# Reading the interface between a minibinder and a DUF6538 protein

The target is a DUF6538 domain-containing protein from Desulfovibrionaceae, and the sequence used here may be just one domain of it.

Target sequence: MPRIARSPNHLYLKGTTYYFRHVVPSALRHSLGRSEIRMSLRTGYLAEARPKARILASCVKQVLTCQFTRSSV

Starting binder, a 90-residue minibinder: SKKEKIVELAEKVLKRILKALGGEPDEDDIESVDTLVAIIGLIAKKDVKEAAKLLKFILDAFKQVYDDEEVEKIVDEGKEEIDEIIEEDD

Structure prediction before any mutation:
């Protein structure tokens, strides 16, 4: 049990299916109305889900960093 | 405008990918696509070429994650449409 890896905060089990999750930075939550991005990975196997979650996390971080590092006018 | 076309394409392509994955997309999947489209729209207001690059990055990530022949087709077609929008001379 597993408060294990700090990096897998991007993964959770919902029923029998793993989901990717990523927090939305607080600066964007008000305008977007959401606190997390969550998507089904369509697998019940952790060994399949882990690399998929890392791919999506890298993608989402890049998208958020682009918006986040641009100061709004 | 190019920014409106990029945002419309983002919504279209990402929702087609969810539909192609079979079954019914659940509410979390749909809401997350809407969130990604909204972020792409915020970026496109300032730099439509950067929004296009990030949309391609999202599409490539989905292609890798959902290793599915129909998803691959949707991604490849979407990337061509992104290029056409960005390269329009209108």
């Amino acid at each position: 049990m597993p408060r294990i890896a700090r990096s897998p905060n991007h993964l959770y089990l919902k029923g029998t299916t793993y989901y990717f999750r990523h927090v939305v930075p607080s600066a964007l939550r008000h305008s977007l109305g959401r606190s997390e991005i969550r998507m089904s990975l369509r697998t019940g196997y952790l060994a399949e889900a882990r690399p998929k979650a890392r791919i999506l996390a890298s993608c989402v971080k890049q998208v958020l960093t682009c918006q986040f590092t641009r100061s709004s006018v | 405008s190019k920014k409106e076309k990029i945002v419309e394409l983002a919504e279209k392509v990402l929702k087609r990918i969810l539909k192609a994955l079979g079954g019914e997309p659940d509410e979390d999947d749909i809401e997350s696509v809407d969130t990604l489209v909204a972020i792409i729209g915020l970026i496109a207001k300032k730099d439509v070429k950067e929004a296009a690059k990030l949309l391609k990055f999202i599409l490539d990530a989905f292609k890798q994650v959902y290793d599915d022949e129909e998803v691959e087709k949707i991604v490849d077609e979407g990337k061509e449409e992104i290029d056409e929008i960005i390269e329009e001379d209108d």

The target's site combines strands carrying K14, Y19 and I37 through S40, loops carrying R34 and R42, and a helical face running from K52 to Q67. The binder meets it mainly with its second and third helices.

Every structure and binding effect here is a computational prediction, not a measurement. Each design is compared with the parent, the best design so far. Substitutions always belong to the binder, and target residues are labelled as such.

## Design 1: G22Y, K46G, A61E, F62M

G22 grazes target R42, and K46 the target's tail. In helix 3, A61 rests against target C59, and F62 against target M39 and L56.

For this variant, binding probably deteriorates sharply. No reliable placement emerges, so contacts cannot explain the loss, though a charge beside a nonpolar surface may be costly.

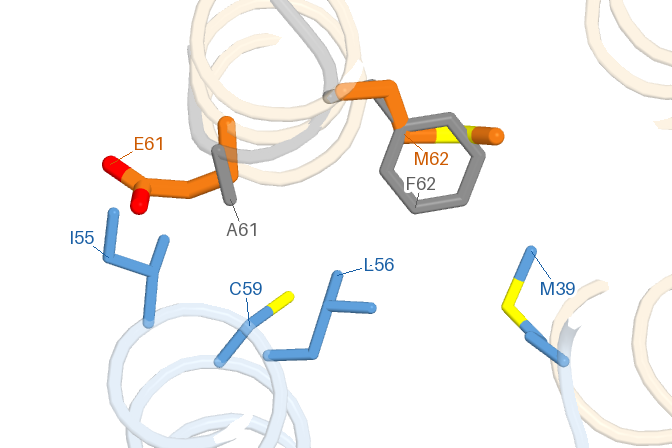
A61E and F62M with target M39, L56 and C59, showing old side chains in gray, new ones in orange and target residues in blue. Dashes in these pictures mark polar contacts in a single prediction; the text goes by what most predictions agree on, which may be fewer bonds.

## Design 2: K46Q, Y66K

K46 ends helix 2, brushing target R70. Y66, in the loop after helix 3, hydrogen-bonds to the backbone of target S40 and leans on target R42.

Put simply, the modelled binder sticks about as well as before. Q46 stays peripheral and K66 makes no lasting contact. The tyrosine seems dispensable here, perhaps because binder L18 and Q64 pick up contacts.

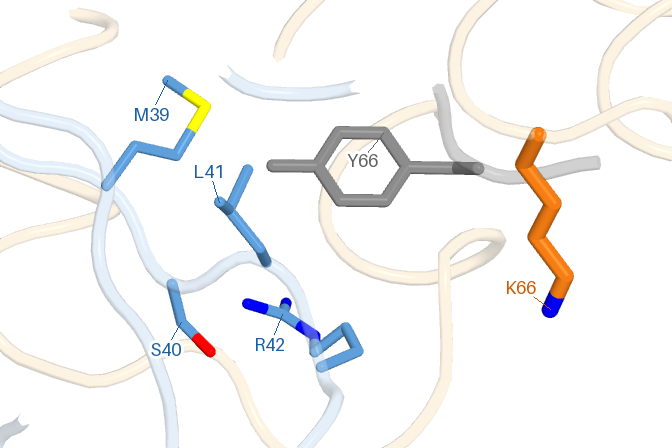
Y66K with target M39, S40, L41 and R42.

## Design 3: D28L, E31K, A61I, F62W

In helix 2, D28 forms salt bridges with target K14 and R38, and E31 with target R34. A61 and F62 face target C59, M39 and L56.

Versus the parent, this is predicted to be a much weaker binder. The salt bridges disappear, and although I61 reaches target I55, W62 loses target L56. Lost charge pairing and crowding could both contribute.

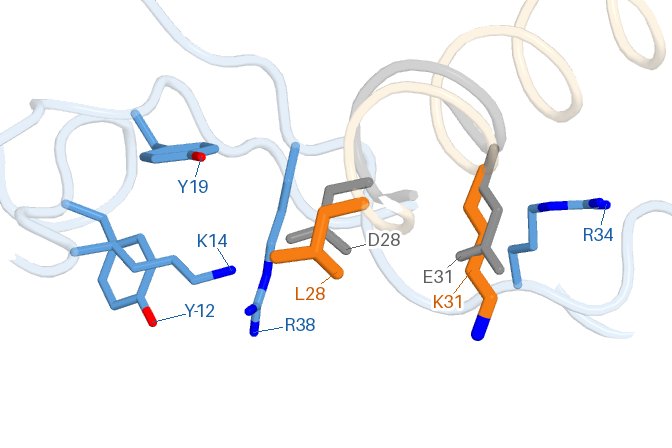
D28L and E31K with target K14, R34 and R38.

## Design 4: F62L, Y66T

F62 spans target M39 and L56, while Y66 lies by target S40 and R42.

The computed result for binding is a loss relative to the parent. L62 only grazes target L56, and T66 disengages. Since design 2 tolerates losing the tyrosine, suspicion falls on the smaller residue at 62, though threonine may behave differently from lysine.

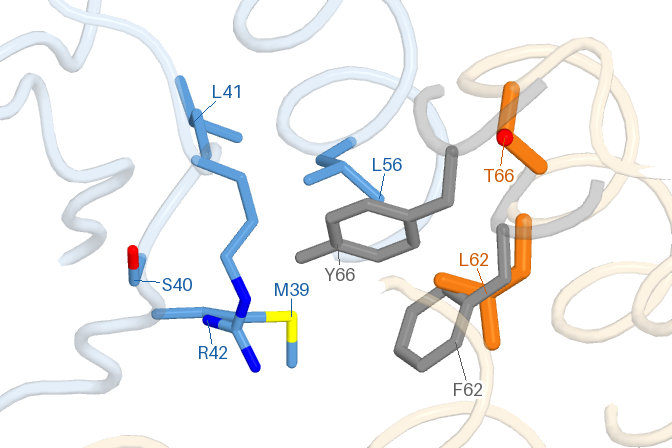
Y66T and F62L with target M39, S40, R42 and L56.

## Design 5: D26F, S32W, T35L, F57R

Loop residue D26 engages target K14 and Y19. In helix 2, S32 hydrogen-bonds to the backbone of target R38, and T35 touches target I37. F57, in helix 3, covers target C59 and Q62.

These substitutions are expected to lower affinity greatly. W32 touches target I37, M39 and V60, but F26 disengages, R57 leaves target C59, and binder D28 loses its bridge to target K14. Tryptophan may wedge the surfaces apart.

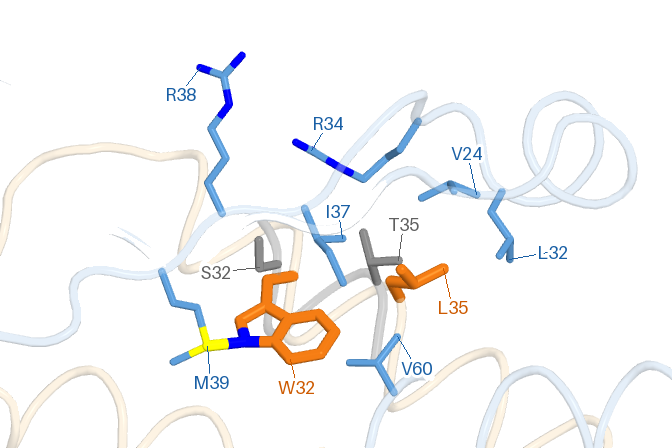
S32W and T35L with target L32, I37, R38, M39 and V60.

## Design 6: D28E, S32Y, I39G, F62L

D28 and S32 meet the target's strands, I39 contacts target L32 and V63, and F62 contacts target M39 and L56.

Binding probably deteriorates a great deal. E28 keeps the bridge to target K14, but Y32 replaces a backbone hydrogen bond with bulk, G39 offers no side chain, and L62 makes only glancing contact. The poorer fit may have several sources.

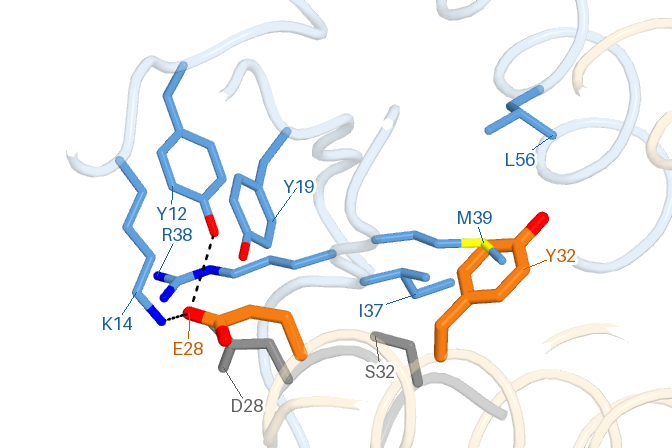
S32Y and D28E with target K14, Y19, I37, R38 and M39.

## Design 7: G22N, E31L, I43L, L54H

G22 skims target R42, and E31 pairs with target R34. I43, late in helix 2, meets target C66 and Q67, while L54 in helix 3 meets target V63 and C66.

The variant is predicted to hold on much as the parent does. L31 still lies along target R34, L43 keeps both partners, and H54 adds target Q62. Preserved packing may make the salt bridge at 31 optional.

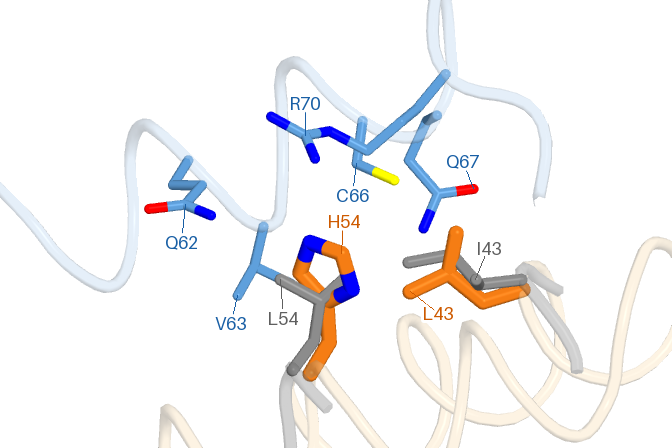
L54H and I43L with target Q62, V63, C66 and Q67.

## Design 8: I43Y, V65D

I43 touches target C66 and Q67. V65, at the end of helix 3, nestles among target K52, I55 and L56.

Against the parent, this is probably a far weaker binder. It has no trustworthy modelled position, and so no contacts to read. Burying aspartate among nonpolar groups is a plausible penalty, but the tyrosine could also interfere.

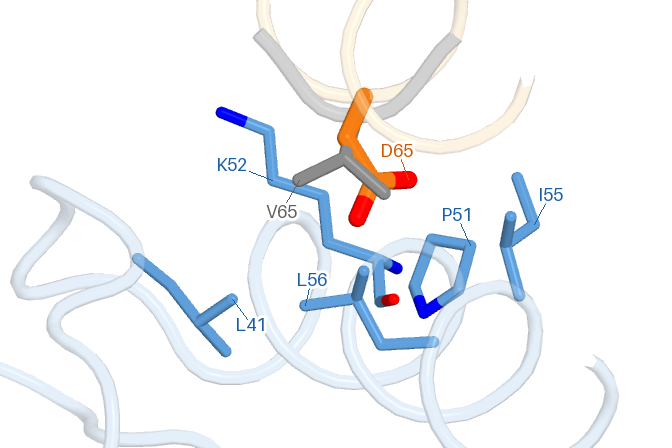
V65D with target K52, I55 and L56.

## Design 9: I43E, E50D, F57R, A61L

I43 and helix 3 residue E50 both touch target C66, while F57 and A61 share target C59.

The prediction for binding is a large loss. E43 hydrogen-bonds to target Q67 and L61 spreads onto target I55 and L56, but D50 and R57 largely withdraw. Unchanged binder L54 and I58 also lose contacts, suggesting that helix 3 sits less snugly.

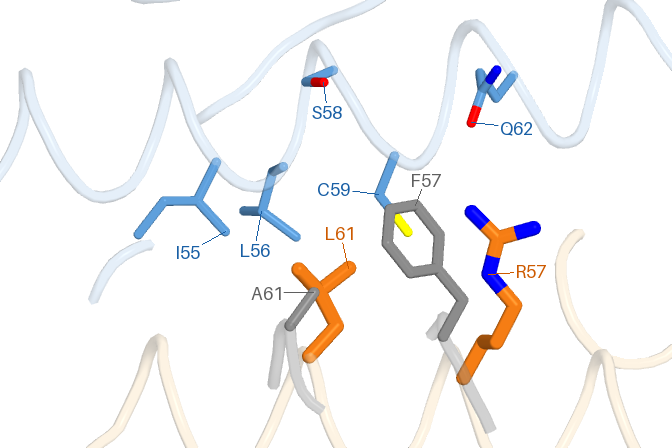
A61L and F57R with target I55, L56, C59 and Q62.

## Design 10: L54M, F57L

These helix 3 neighbors face the target's long helix, L54 at V63 and C66, and F57 at C59 and Q62.

The pair is expected to raise affinity, and this design becomes the parent. M54 keeps both partners and L57 keeps target Q62, while binder K46 gains a hydrogen bond to the backbone of target Q67. Flexible methionine and smaller leucine may let the helices settle together.

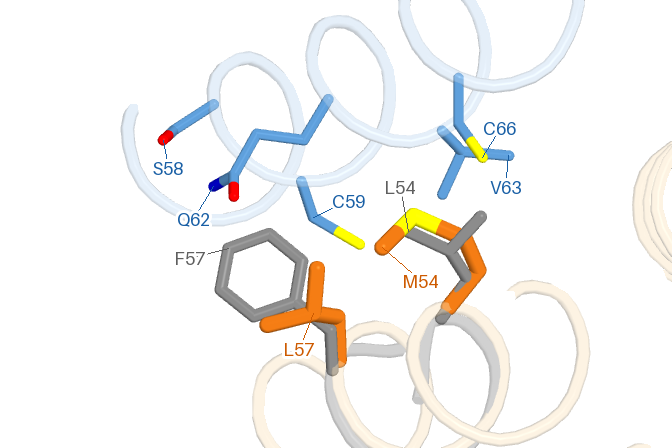
L54M and F57L with target C59, Q62, V63 and C66.

## Design 11: S32D, M54V, L57N, F62E

S32 lies against target I37 through M39. M54, L57 and F62 line the target's long helix, with F62 also reaching target M39.

Binding probably deteriorates severely. D32 loses the backbone hydrogen bond, V54 leaves target C66, N57 makes only faint contact, and E62 leaves target L56. Two new acids beside nonpolar target M39 are a likely burden.

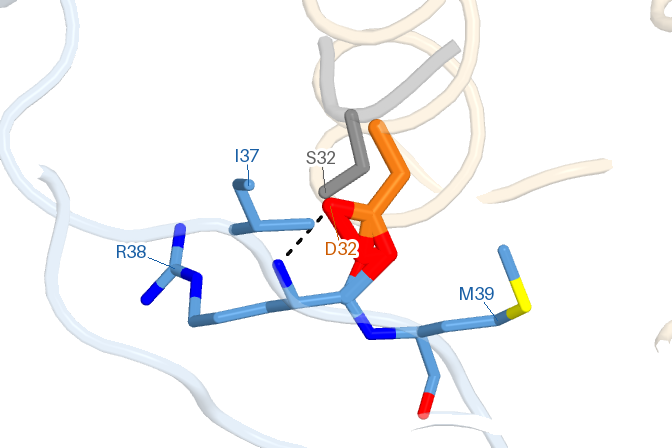
S32D with target I37, R38 and M39.

## Design 12: D28W, E31D, I43N, M54V

D28 and E31 pair with target K14 and R34, respectively. I43 and M54 share target C66.

In short, the modelled grip is about the same. W28 spreads over target Y12, K14, Y19 and R38, perhaps making up for its lost salt bridge. D31 keeps its bridge, N43 hydrogen-bonds to target Q67, and V54 retains target V63. M54V therefore seems unlikely to explain design 11 alone.

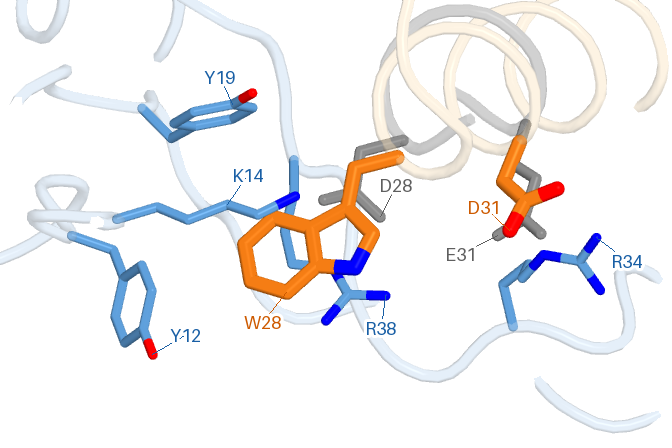
D28W and E31D with target Y12, K14, Y19, R34 and R38.

## Design 13: S32G, I39A, I43L, K46R

All four lie along helix 2. S32 meets target I37 through M39, I39 touches target L32, and I43 and K46 contact target Q67.

Versus the parent, this is probably the stronger binder, and it is carried forward. G32 only skims the strand, A39 makes a backbone hydrogen bond with target Q67, L43 touches target C66, and R46 keeps the lysine's hydrogen bond. Smaller side chains may let the helix reseat, since binder T35 and L42 find new partners.

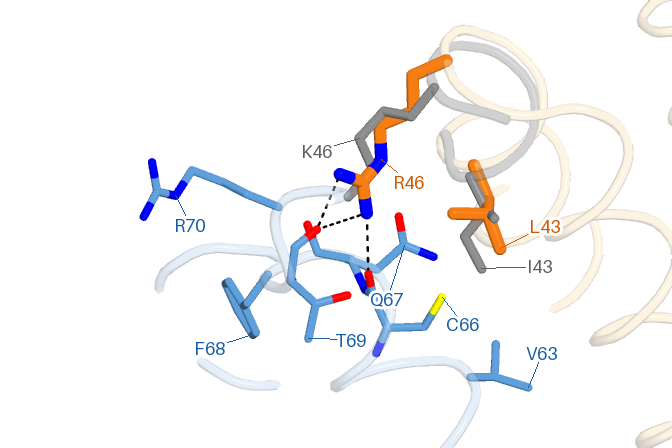
K46R and I43L with target C66, Q67 and R70.

## Design 14: A38K, R46K

A38, midway along helix 2, brushes target L32. R46 hydrogen-bonds to the backbone of target Q67.

The computed binding is on a par with the parent's. K38 lies against target L32, and K46 bonds to the backbone of target Q67 and T69. Either basic side chain appears to serve at 46.

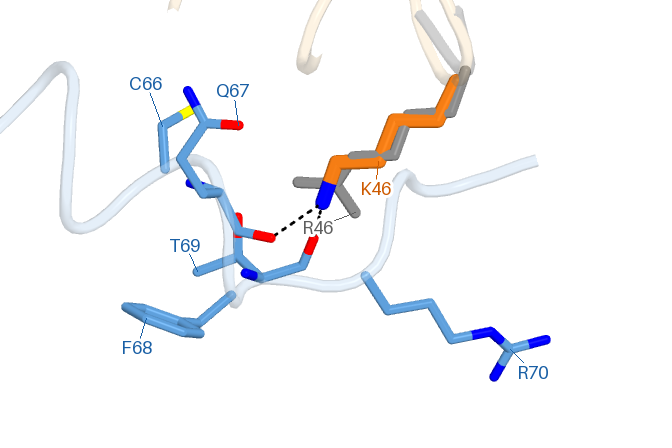
R46K with target Q67, T69 and R70.

## Design 15: E8R, D26S, D29S, E50L

E8, in helix 1, has no regular target partner. D26 engages target K14 and Y19, D29 in helix 2 engages target S40 and R42, and E50 touches target C66.

Together these are expected to raise affinity, giving a new parent. Both serines give up salt bridges but keep their hydrogen bonds, and S29 adds contact with target M39. L50 meets target C66, while R8 stays unengaged. Neutral side chains may be cheaper to bury than acids, although no single substitution can be credited.

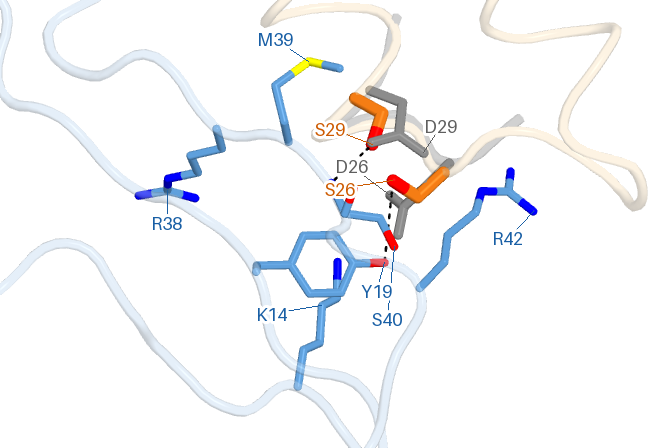
D29S and D26S with target K14, Y19, M39, S40 and R42.

## Design 16: L21M, D47N

L21, at the end of helix 1, lies against target R42 and hydrogen-bonds to it through the backbone. Loop residue D47 has no consistent target contact.

Binding probably persists unchanged. M21 reproduces both interactions and N47 stays free, so the interface has little reason to respond.

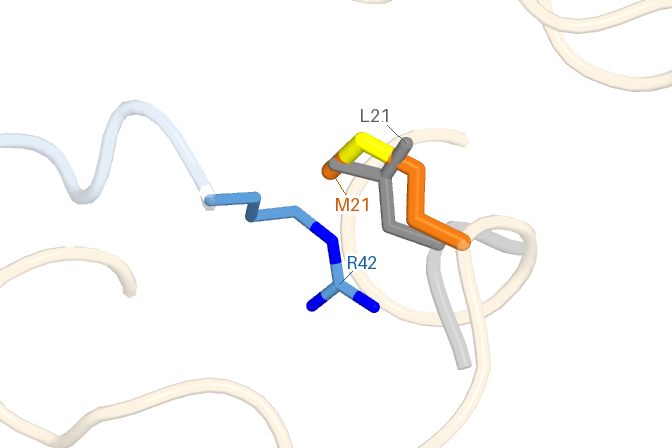
L21M with target R42.

## Design 17: P25N, D28K, L36R, A61V

Loop residue P25 has no regular target partner. D28 engages target Y12, K14, Y19 and R38, L36 in helix 2 grazes target I37 and V60, and A61 touches target C59.

The binder is predicted to stick far less tightly. It adopts a different pose, with K28 disengaged, R36 against target V63 and F68, and V61 against target L32 and V63. Repulsion between K28 and the target's basic residues may contribute, as may crowding at 36 and 61.

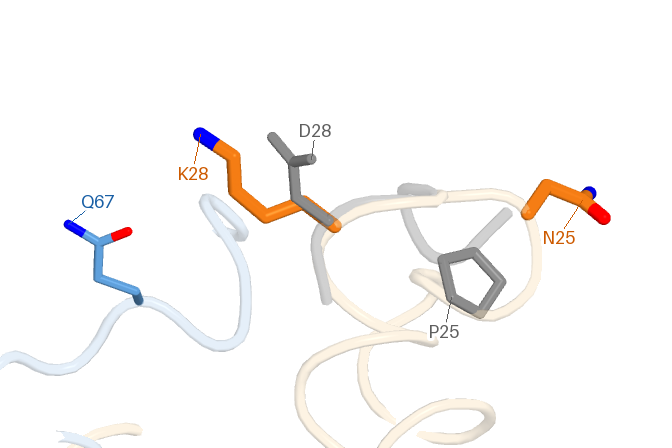
D28K and P25N with target Q67, the old binder laid onto the new pose.

## Design 18: L21Y, R46Y

L21 contacts target R42, and R46 hydrogen-bonds to the backbone of target C66 and Q67.

Versus the parent, this is probably an equally good binder. Y21 preserves the leucine's interactions, while Y46 trades hydrogen bonds for contact with target R70. Both positions seem to have room for a ring.

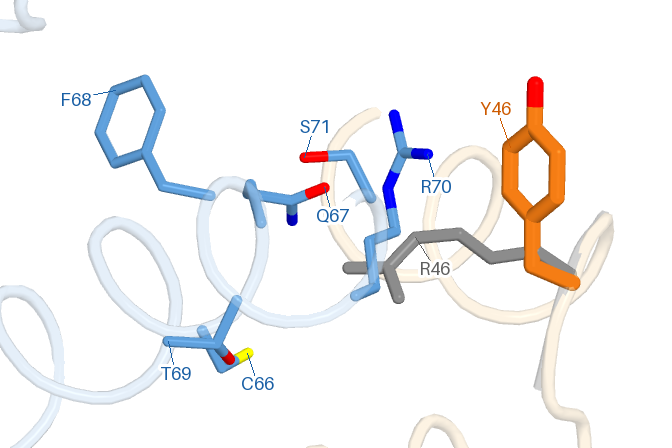
R46Y with target C66, Q67 and R70.

## The final design

Design 15 is the best overall, combining its own substitutions with those of designs 10 and 13. It is predicted to bind far better than the starting binder, through a confidently modelled interface.

Final sequence: SKKEKIVRLAEKVLKRILKALGGEPSEDSIEGVDTLVAAIGLLAKRDVKLAAKMLKLILDAFKQVYDDEEVEKIVDEGKEEIDEIIEEDD

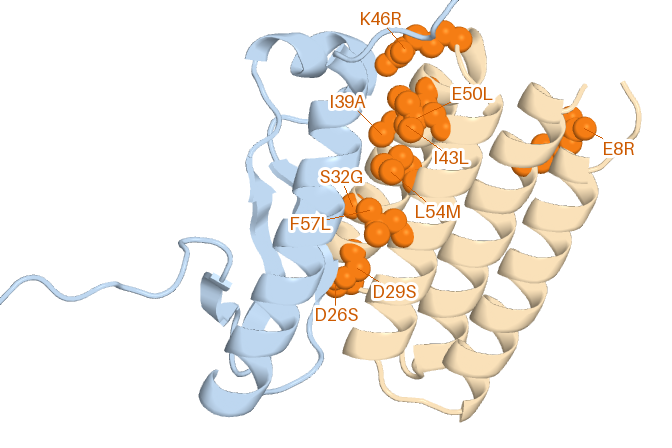
The final complex, with the target pale blue, the binder pale orange and side chains that differ from the start as orange spheres.

## What this target wants

The predictions favor a nonpolar helix 3 against the target's long helix: binder L50, M54, L57, I58, A61, F62 and V65. Position 54 is flexible, but every design that enlarges A61, replaces F62 or makes 57 polar fares worse, as does the one with aspartate at 65. Substitutions always come in groups, so these preferences remain inferences.

Along helix 2, the predictions favor a tiny residue at 32 rather than a ring or an acid, with alanine at 39 and leucine at 43. Near the target's strands, serines at 26 and 29 supply hydrogen bonds without charge. Aspartate or tryptophan suits 28, whereas the designs with leucine, glutamate or lysine there all lose ground.

Binder positions 21, 31 and 46 accept varied chemistry. The main things to avoid appear to be extra bulk where the surfaces already meet closely and new charge against the target's nonpolar patches.